# Reshaping a nanobody's interface with adenosylcobinamide kinase

The target, adenosylcobinamide kinase from Eubacteriales: MIMIIGGAYQGKLAFAKKIYPDVTWADGAVCTEEELYSCEGIYHFHQYIERKIKEGEPIDDLAEELIRKNPELILITDEIGYGIVPVDRMEREYREQTGRVCTRLAAYSEKVYRVMCGIGQVIKEV

The starting nanobody: QVQLQESGGGLVQAGGSLRVSCAASGRTLSTRASAWFRQAPGKEREFLAAMRRSGRTLYGDSVRGRFTISRDYAKNSVDLQLDGLRPEDTAVYYCAARLYGDDIDAEESWRYWGQGTQVTVSS

Structure prediction before any mutation:
């Protein structure tokens, strides 16, 4: 698995397309569970998690299912959790669950990039 | 539609070397996980080597130190260098691509397969 993380609007997808050409991309904002497990790359993965939480769907096993079913996934996500802790319970749950899933996936991933201003830095390599 | 084509098989004397290559049509192999397997007559398909998307490699115990998996970015191929060949290395050599299972050395974890290339090692 490859992870590409960074703040919103940092050019993560453009960076990913440059270094991994010809990848079939799914949009985490709208993709199905079947598409998640069959795609080569996903962007907006944080929005996939947000949808699942808002729909009341279980995500406790999401990281382990992804590792098992799509171990070569290129995963693009925004870093979540900067700033003031939200007062809204759903937003706190979203931040906590996104952090748990992404921490487990980063531990599994063989390479992690952080993208800032369109510039990718390798922050993990096995 | 991914089609894989192996090449470079043939007849070689024991102790010799061969290079087998796997090319894909319509897809870039150098950005994808790939593997090599072989099947000798009357035997199950055996894992030889794999390369993850990251470039990390794994080798089967029977071929470690003799076989080397590599990418040729110019040819868009994944190659297997076969050194120190023995008569027991005689088999059909298969390329696989698109890892979608967690057991990289299991044939059921790979989606796309080539037709194979025959390697024959004479004593």
């Amino acid at each position: 698995m490859i992870m590409i993380i960074g703040g919103a609007y940092q050019g993560k997808l453009a960076f990913a397309k440059k270094i991994y050409p010809d990848v079939t991309w799914a949009d985490g904002a709208v993709c199905t569970e079947e598409e998640l497990y069959s795609c080569e790359g996903i962007y907006h993965f944080h929005q996939y998690i947000e949808r699942k939480i808002k729909e009341g769907e279980p995500i406790d096993d999401l990281a382990e299912e992804l590792i098992r079913k799509n171990p070569e996934l290129i995963l693009i996500t925004d870093e979540i959790g900067y700033g003031i802790v939200p007062v809204d319970r759903m937003e706190r749950e979203y931040r906590e669950q996104t952090g748990r899933v992404c921490t487990r996936l980063a531990a599994y991933s063989e390479k992690v990039y952080r993208v800032m201003c369109g510039i990718g830095q390798v922050i993990k390599e096995v | 539609q991914v089609q894989l084509q192996e090449s470079g098989g043939g007849l070689v004397q024991a102790g010799g070397s061969l290079r087998v290559s796997c090319a894909a049509s319509g897809r870039t192999l150098s950005t994808r996980a790939s593997a090599w397997f072989r099947q000798a007559p009357g035997k199950e398909r055996e894992f030889l080597a794999a390369m993850r998307r990251s470039g990390r490699t794994l080798y089967g115990d029977s071929v470690r130190g003799r076989f080397t998996i590599s990418r040729d970015y110019a040819k868009n191929s994944v190659d297997l260098q076969l050194d120190g060949l023995r008569p027991e290395d005689t088999a059909v050599y298969y390329c696989a691509a698109r890892l979608y299972g967690d057991d990289i050395d299991a044939e059921e974890s790979w989606r796309y397969w080539g037709q194979g290339t025959q390697v024959t090692v004479s004593s």

Numbering runs sequentially along each chain, without an antibody scheme. The target site combines acidic loop residues (Asp22, Glu40, Glu72, Glu110) with a hydrophobic patch (Ile2, Tyr20, Ile74) and two prolines (Pro21, Pro71). All three nanobody binding loops, CDR1 to CDR3, reach it.

All structures and binding outcomes here are computational estimates, and none has been measured. Each round makes substitutions in the reference, the best nanobody so far, and is compared with it.

## The hydrophobic patch and neighboring loops

Round 1 tries Thr31Met + Arg32Trp + Leu99Ile. Thr31 grazes the target, Arg32 forms a salt bridge with target Glu40, and Leu99 rests on target Pro71 and Glu72. The modelled interface deteriorates. In a shifted pose, Met31 meets target Val23, Ile99 leaves Pro71, and Trp32 lies against Glu40 and Glu72. Losing a positive charge beside these acids may be the cost.

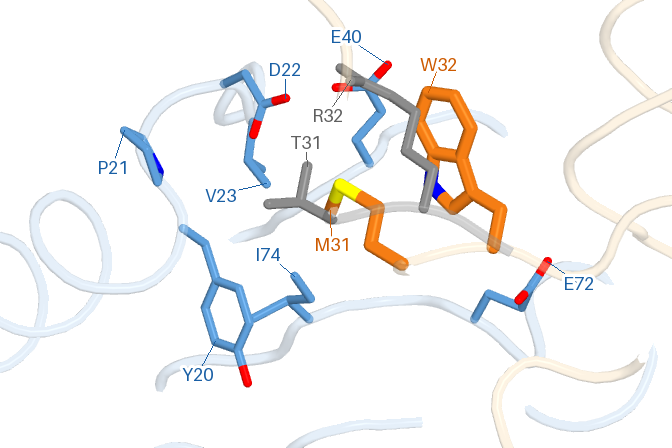
Arg32Trp and Thr31Met near target Val23, Glu40 and Glu72, with old side chains gray, new ones orange and target residues blue. In every panel, a dashed line is a polar contact in that particular model; the discussion ignores those that don't recur across predictions.

Round 2 introduces Arg53Leu + Leu99Trp + Asp102Glu. Arg53 lies on the hydrophobic patch, Leu99 on target Pro71 and Glu72, and Asp102 against target Arg68. The predicted effect is positive, and this becomes the reference. The new residues keep those partners, though Glu102 lacks the earlier backbone hydrogen bond. Leucine plausibly covers the patch without burying a charge, while tryptophan offers a broader packing surface.

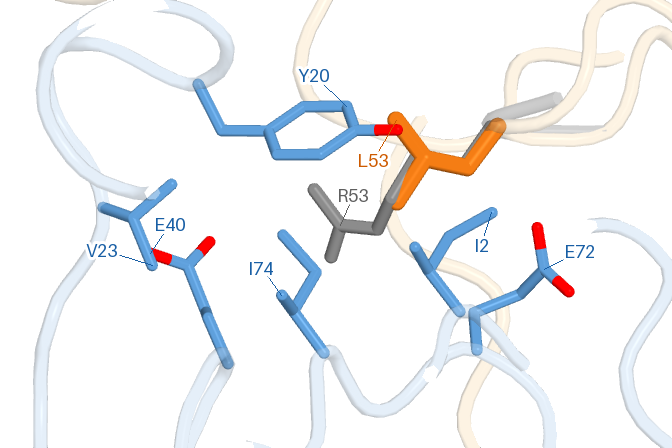
Arg53Leu beside target Ile2, Tyr20 and Ile74.

Round 3 makes Thr28Ile + Thr31Ser + Trp99Leu. The backbone of Thr28 hydrogen-bonds to target Asp22, Thr31 contacts target Tyr20 and Pro21, and Trp99 covers target Pro71 and Glu72. Predicted affinity falls sharply. The nanobody shifts, Ile28 finds no stable partner, and its Arg27 loses a salt bridge to Asp22. Leu99 reaches the same residues as tryptophan, but perhaps supports the pose less well.

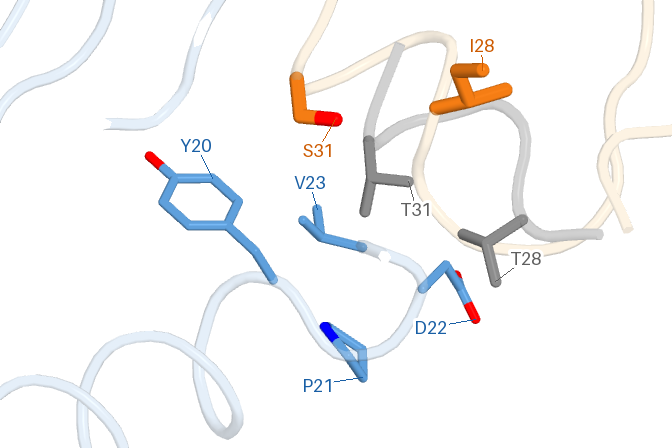
Thr31Ser and Thr28Ile near target Tyr20, Pro21 and Asp22.

In round 4, Arg32Tyr + Leu53Arg + Trp99Leu replaces the arginine pairing with target Asp22 and Glu40, the leucine on the patch and the tryptophan on target Pro71. The calculation strongly disfavors it. No reliable pose emerges, so new contacts cannot be read. Removing a charge pair while undoing two carried substitutions is a likely explanation.

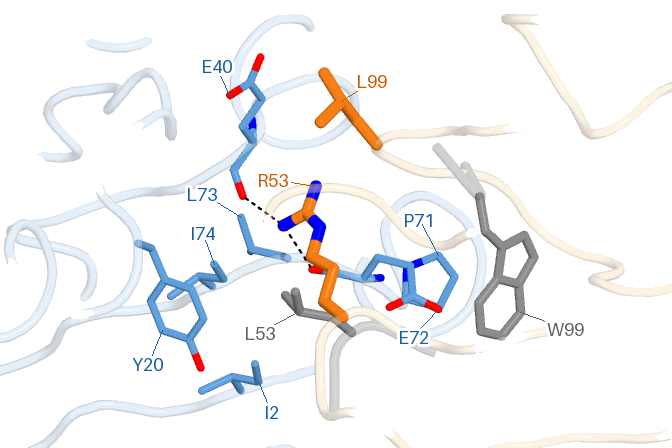
Leu53Arg and Trp99Leu with target Ile2, Tyr20, Pro71 and Glu72.

## The acidic loops and their partners

Round 5 tests Arg27Lys + Arg52Tyr + Arg98Asn. Arg27 pairs with target Asp22 and Glu40, Arg52 pairs with target Glu72 and Glu110, and Arg98 hydrogen-bonds to target Cys39 and Asn70. The predicted effect is strongly negative, with no trustworthy placement of the nanobody. Giving up two positive charges probably suits this acidic surface poorly.

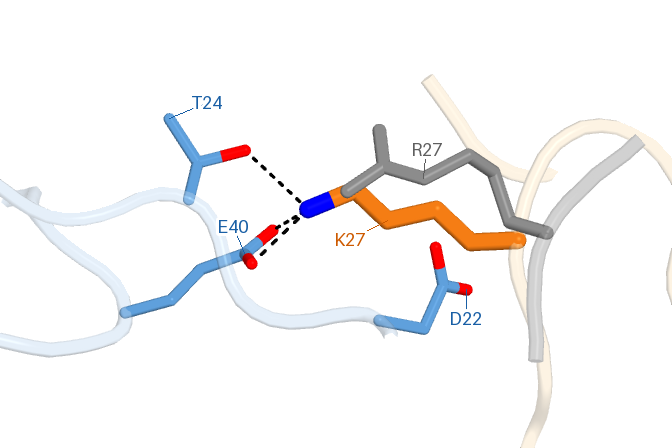
Arg27Lys near target Asp22, Thr24 and Glu40.

Round 6 brings Arg32Lys + Leu53Ala + Tyr100His. Arg32 bridges target Asp22 and Glu40, Leu53 covers the patch, and Tyr100 brushes target Lys69 and Pro71. The modelled interface deteriorates badly, and the pose is uncertain. Lysine keeps the charge but lacks arginine's branched hydrogen-bonding group, and alanine may be too small for the patch.

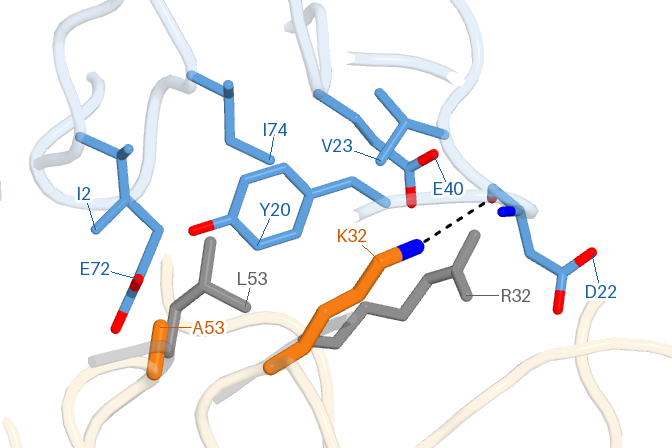
Arg32Lys and Leu53Ala among target Tyr20, Asp22, Glu40 and Ile74.

Round 7 combines Thr31Ser + Ala33Pro + Glu102Ala. Thr31 sits against target Tyr20 and Pro21, Ala33 against target Glu72, and Glu102 against target Arg68. Predicted affinity rises, and all three carry forward. Ser31 adds a hydrogen bond to the Pro21 backbone, Pro33 stays on Glu72, and Ala102 hardly reaches Arg68. The nanobody's Thr28 also gains contacts, so a better-seated CDR1 may outweigh the loss of salt bridges to target Asp22.

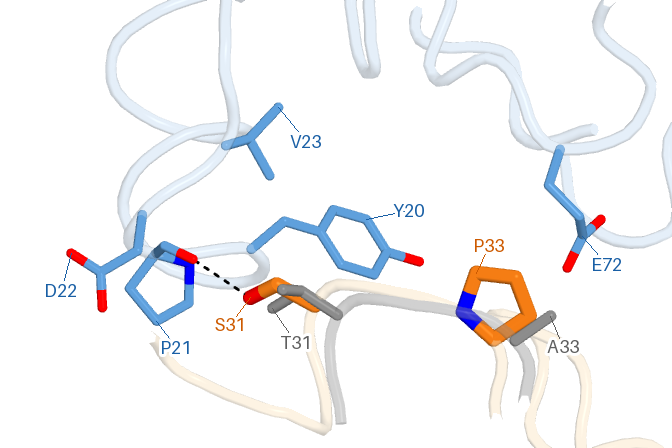
Thr31Ser and Ala33Pro beside target Tyr20, Pro21 and Glu72.

Round 8 applies Arg27Leu + Leu53Ala + Ser54Thr. Arg27 pairs with target Glu40, Leu53 occupies the patch, and Ser54 hydrogen-bonds to target Glu110. This set is heavily disfavored by the calculation and yields no dependable pose. A missing charge and reduced hydrophobic coverage could both contribute.

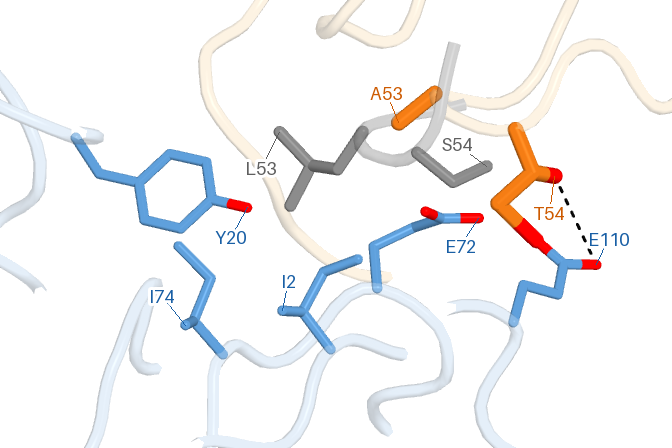
Leu53Ala and Ser54Thr with target Ile2, Ile74 and Glu110.

Round 9 tries Ser31Pro + Arg98Gly + Tyr100Asp. Ser31 bonds to target Pro21, Arg98 engages target Ser38, Cys39 and Glu40, and Tyr100 makes only glancing contact. Predicted affinity falls steeply, leaving the complex unresolved. Proline lacks serine's hydroxyl, while the other changes make CDR3 more negative, probably a handicap near target acids.

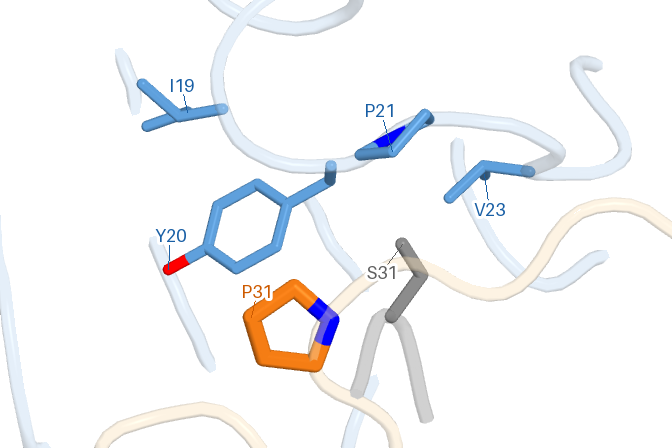
Ser31Pro, overlaid on the reference pose, near target Tyr20 and Pro21.

Round 10 makes Ser31Thr + Arg52Lys + Gly101Asp. Ser31 contacts target Tyr20 and Pro21, Arg52 spans target Glu72 and Glu110, and Gly101 skims target Arg68 and Pro71. The predicted effect is markedly negative, and no convincing pose results. Earlier references accommodate Thr31, so suspicion falls more on the shorter lysine or the added acid.

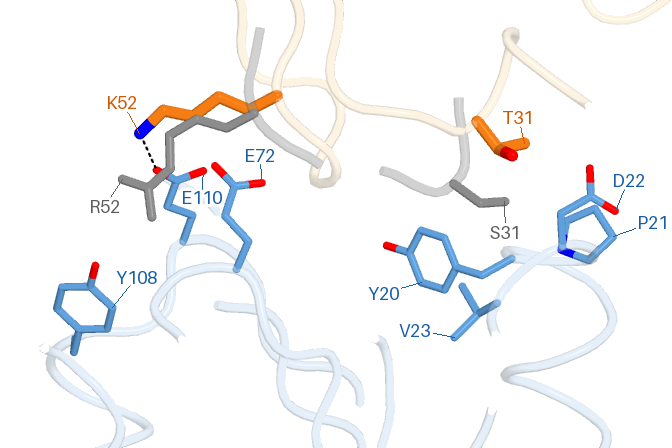
Arg52Lys and Ser31Thr with target Pro21, Glu72 and Glu110.

## Around the target's prolines and Glu40

Round 11 introduces Thr28Ile + Arg32Asn + Trp99Val. Thr28 contacts target Pro21 and Asp22, Arg32 pairs with target Glu40, and Trp99 lies over target Pro71 and Glu72. The modelled interface deteriorates severely, with no reliable geometry to inspect. Asparagine cannot form a salt bridge, and valine presumably covers less of the proline.

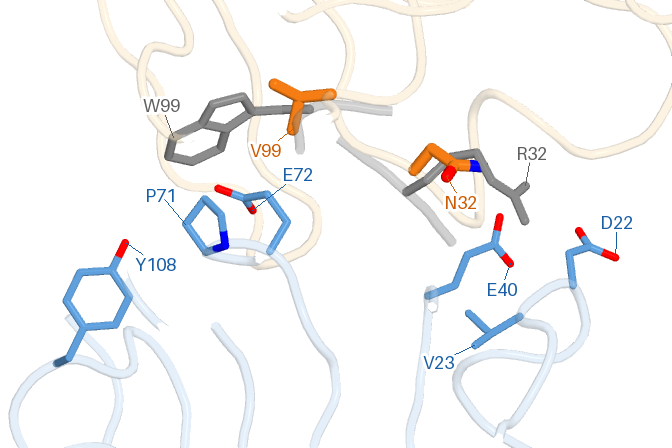
Trp99Val and Arg32Asn near target Asp22, Glu40 and Pro71.

Round 12 changes CDR3 through Arg98Lys + Tyr100Asp + Gly101Ser. Arg98 bonds to the target backbone at Ser38 and Cys39 and pairs with Glu40, while the other two residues are peripheral. The calculation strongly disfavors the variant and cannot place it with confidence. Lysine may fail to reproduce arginine's bonds, or Asp100, shared with round 9, may be the problem.

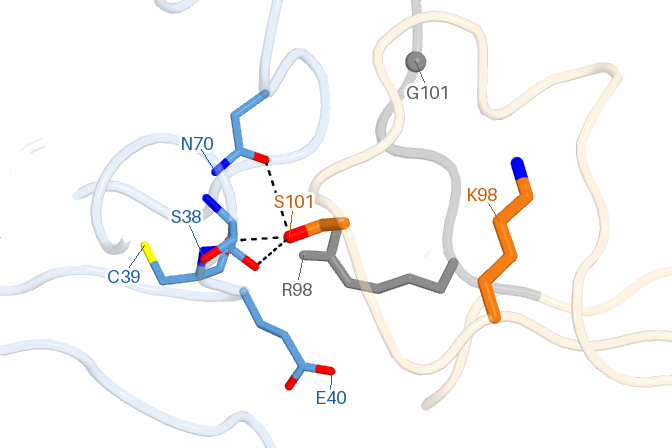
Arg98Lys and Gly101Ser with target Ser38, Cys39, Glu40 and Asn70.

Round 13 tests Thr28Phe + Arg32Trp + Pro33His. Thr28 rests on target Pro21 and Asp22, Arg32 links target Asp22 and Glu40, and Pro33 touches target Glu72. Predicted affinity falls far below the reference. The pose is unclear, but three bulky rings could crowd CDR1, which also loses a charge.

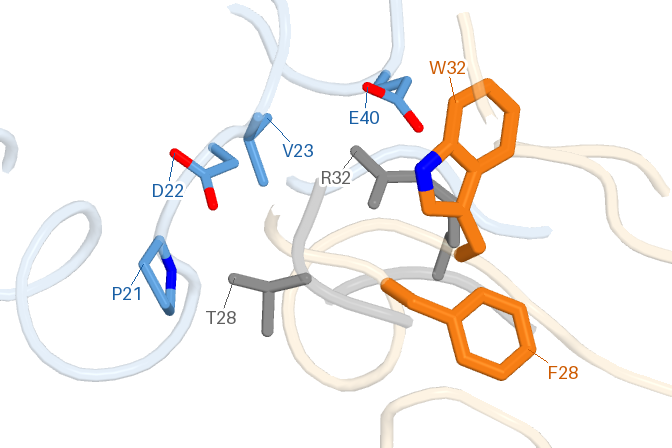
Arg32Trp and Thr28Phe, overlaid on the reference pose, near target Pro21, Asp22 and Glu40.

## The CDR1 and CDR2 contact surfaces

Round 14 brings Ser31Val + Leu53Tyr + Arg98His. Ser31 bonds to target Pro21, Leu53 covers the patch, and Arg98 holds target Ser38, Cys39 and Glu40. The predicted effect is strongly negative. Tyr53 keeps leucine's partners, but Val31 and His98 merely lean on Pro21 and Glu40, respectively. The vanished hydrogen bonds and salt bridge are the likeliest cost.

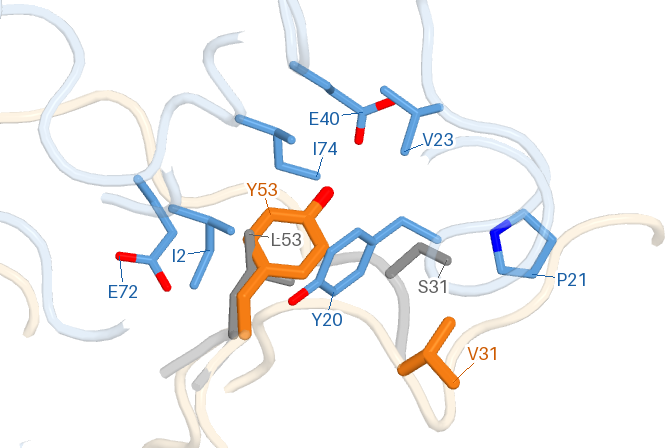
Leu53Tyr and Ser31Val beside target Ile2, Tyr20, Pro21 and Ile74.

Round 15 combines Ser31Phe + Leu53Asp + Tyr100Leu. Ser31 and Leu53 both touch target Tyr20 in the patch, while Tyr100 grazes target Lys69 to Pro71. The modelled interface deteriorates greatly. Although Leu100 meets target Ser38 and Asn70, Phe31 has no lasting contact, Asp53 keeps only a backbone bond to target Glu72, and the nanobody's Arg32 loses its bonds. A carboxylate is probably ill suited to the nonpolar patch.

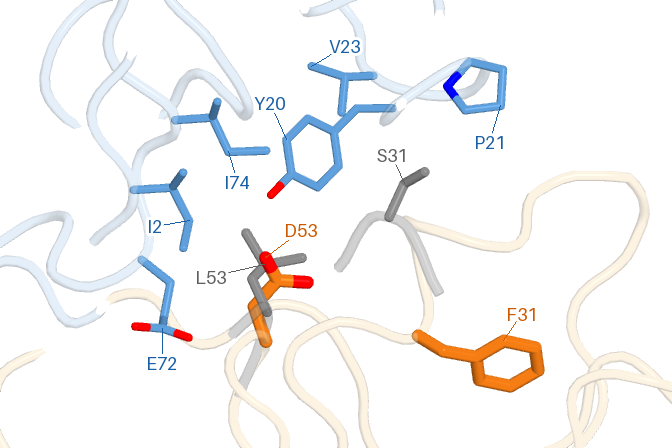
Leu53Asp and Ser31Phe near target Ile2, Tyr20, Glu72 and Ile74.

Round 16 applies Thr28Ile + Pro33Ala + Tyr100Thr. Thr28 contacts target Pro21 and Asp22, Pro33 touches target Glu72, and Tyr100 remains peripheral. The calculation favors this set, which becomes the reference. Ile28 keeps the packing and backbone bond, Ala33 stays on Glu72, and Thr100 is still marginal. The nanobody's Arg27 and Arg32 regain salt bridges to Asp22, which may explain the gain. Since Ile28 also appears in two disfavored variants, its companions seem to matter.

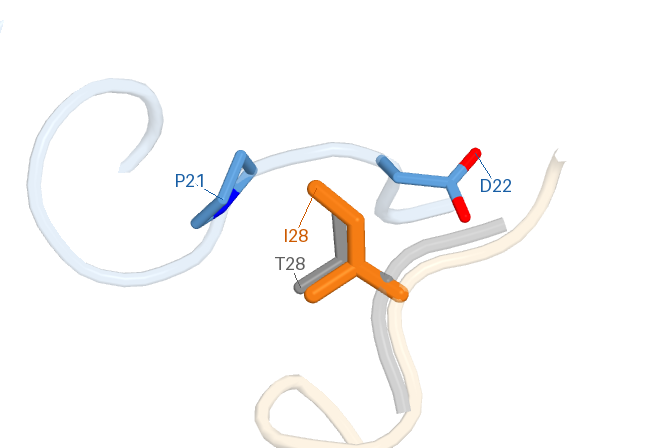
Thr28Ile beside target Pro21 and Asp22.

Round 17 tries Gly26Arg + Arg32Ala + Leu53Arg. Gly26 scarcely reaches target Asp22, Arg32 pairs with target Asp22 and Glu40, and Leu53 sits on the patch. Predicted affinity falls sharply. Arg26 picks up Glu40, but neighboring Arg27 loses it, and Ala32 makes little contact. Arg53 pairs with target Glu110 while leaving Tyr20 and Ile74. The new salt bridges apparently cannot replace the original arrangement.

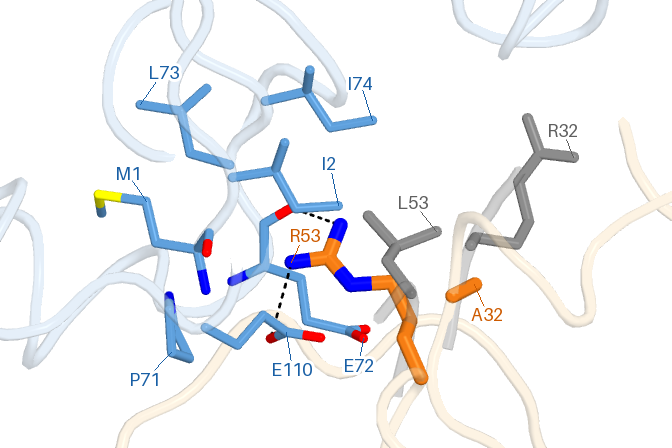
Leu53Arg and Arg32Ala with target Ile2, Glu72, Ile74 and Glu110.

Round 18 makes Leu53Val + Arg56Asn + Thr100Tyr. Leu53 covers the patch, Arg56 pairs with target Glu110, and Thr100 brushes target Arg68 to Pro71. The variant is strongly disfavored by the calculation, without a credible pose. Earlier references tolerate Tyr100, so valine's shorter reach or the lost charge is more likely responsible.

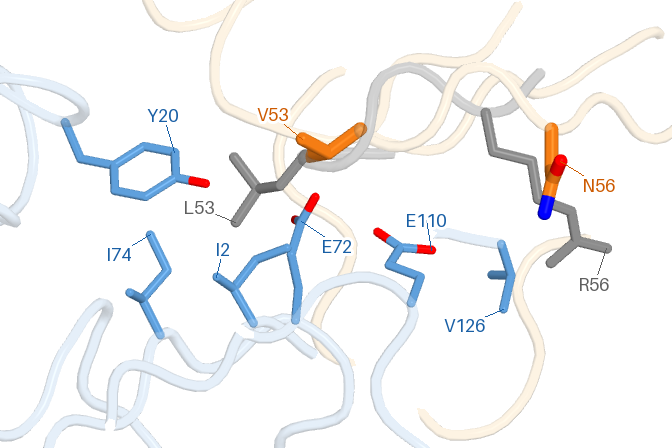
Leu53Val and Arg56Asn near target Ile2, Tyr20, Ile74 and Glu110.

## The whole interface

The best design comes from round 16, with a confidently modelled interface predicted to be far better than the starting one. It carries Thr28Ile + Thr31Ser + Arg53Leu + Leu99Trp + Tyr100Thr + Asp102Ala.

Its sequence: QVQLQESGGGLVQAGGSLRVSCAASGRILSSRASAWFRQAPGKEREFLAAMRLSGRTLYGDSVRGRFTISRDYAKNSVDLQLDGLRPEDTAVYYCAARWTGADIDAEESWRYWGQGTQVTVSS

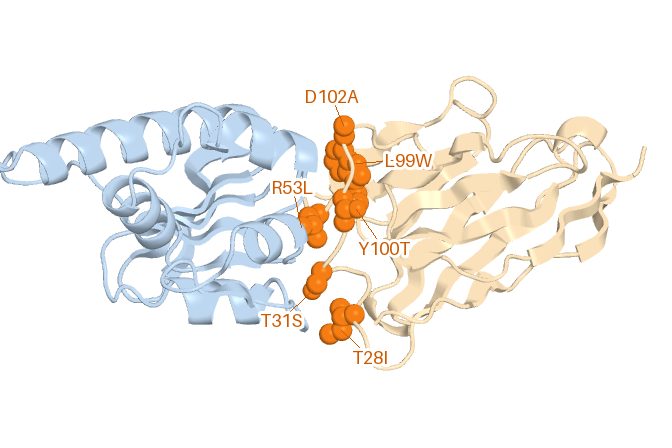
The final complex, with the target pale blue, the nanobody pale orange and side chains that differ from the start as orange spheres.

Because substitutions always come in groups, preferences at single positions remain inferences. The predictions favor arginines facing the target's acids: nanobody positions 27 and 32 toward Asp22 and Glu40, 52 toward Glu72 and Glu110, 56 toward Glu110, and 98 toward Glu40 and the adjacent backbone. Every variant replacing one of them is disfavored, even with lysine.

Alongside these charges, the predictions favor leucine at nanobody position 53 on the hydrophobic patch, tryptophan at 99 over target Pro71, and small hydrogen-bonding serines at 31 and 54. There is more latitude at 28 (threonine or isoleucine), 33 (alanine or proline) and the peripheral positions 100 and 102. The calculations argue against large rings in CDR1, acids at 100 or 101, and a smaller, charged or aromatic replacement for Leu53.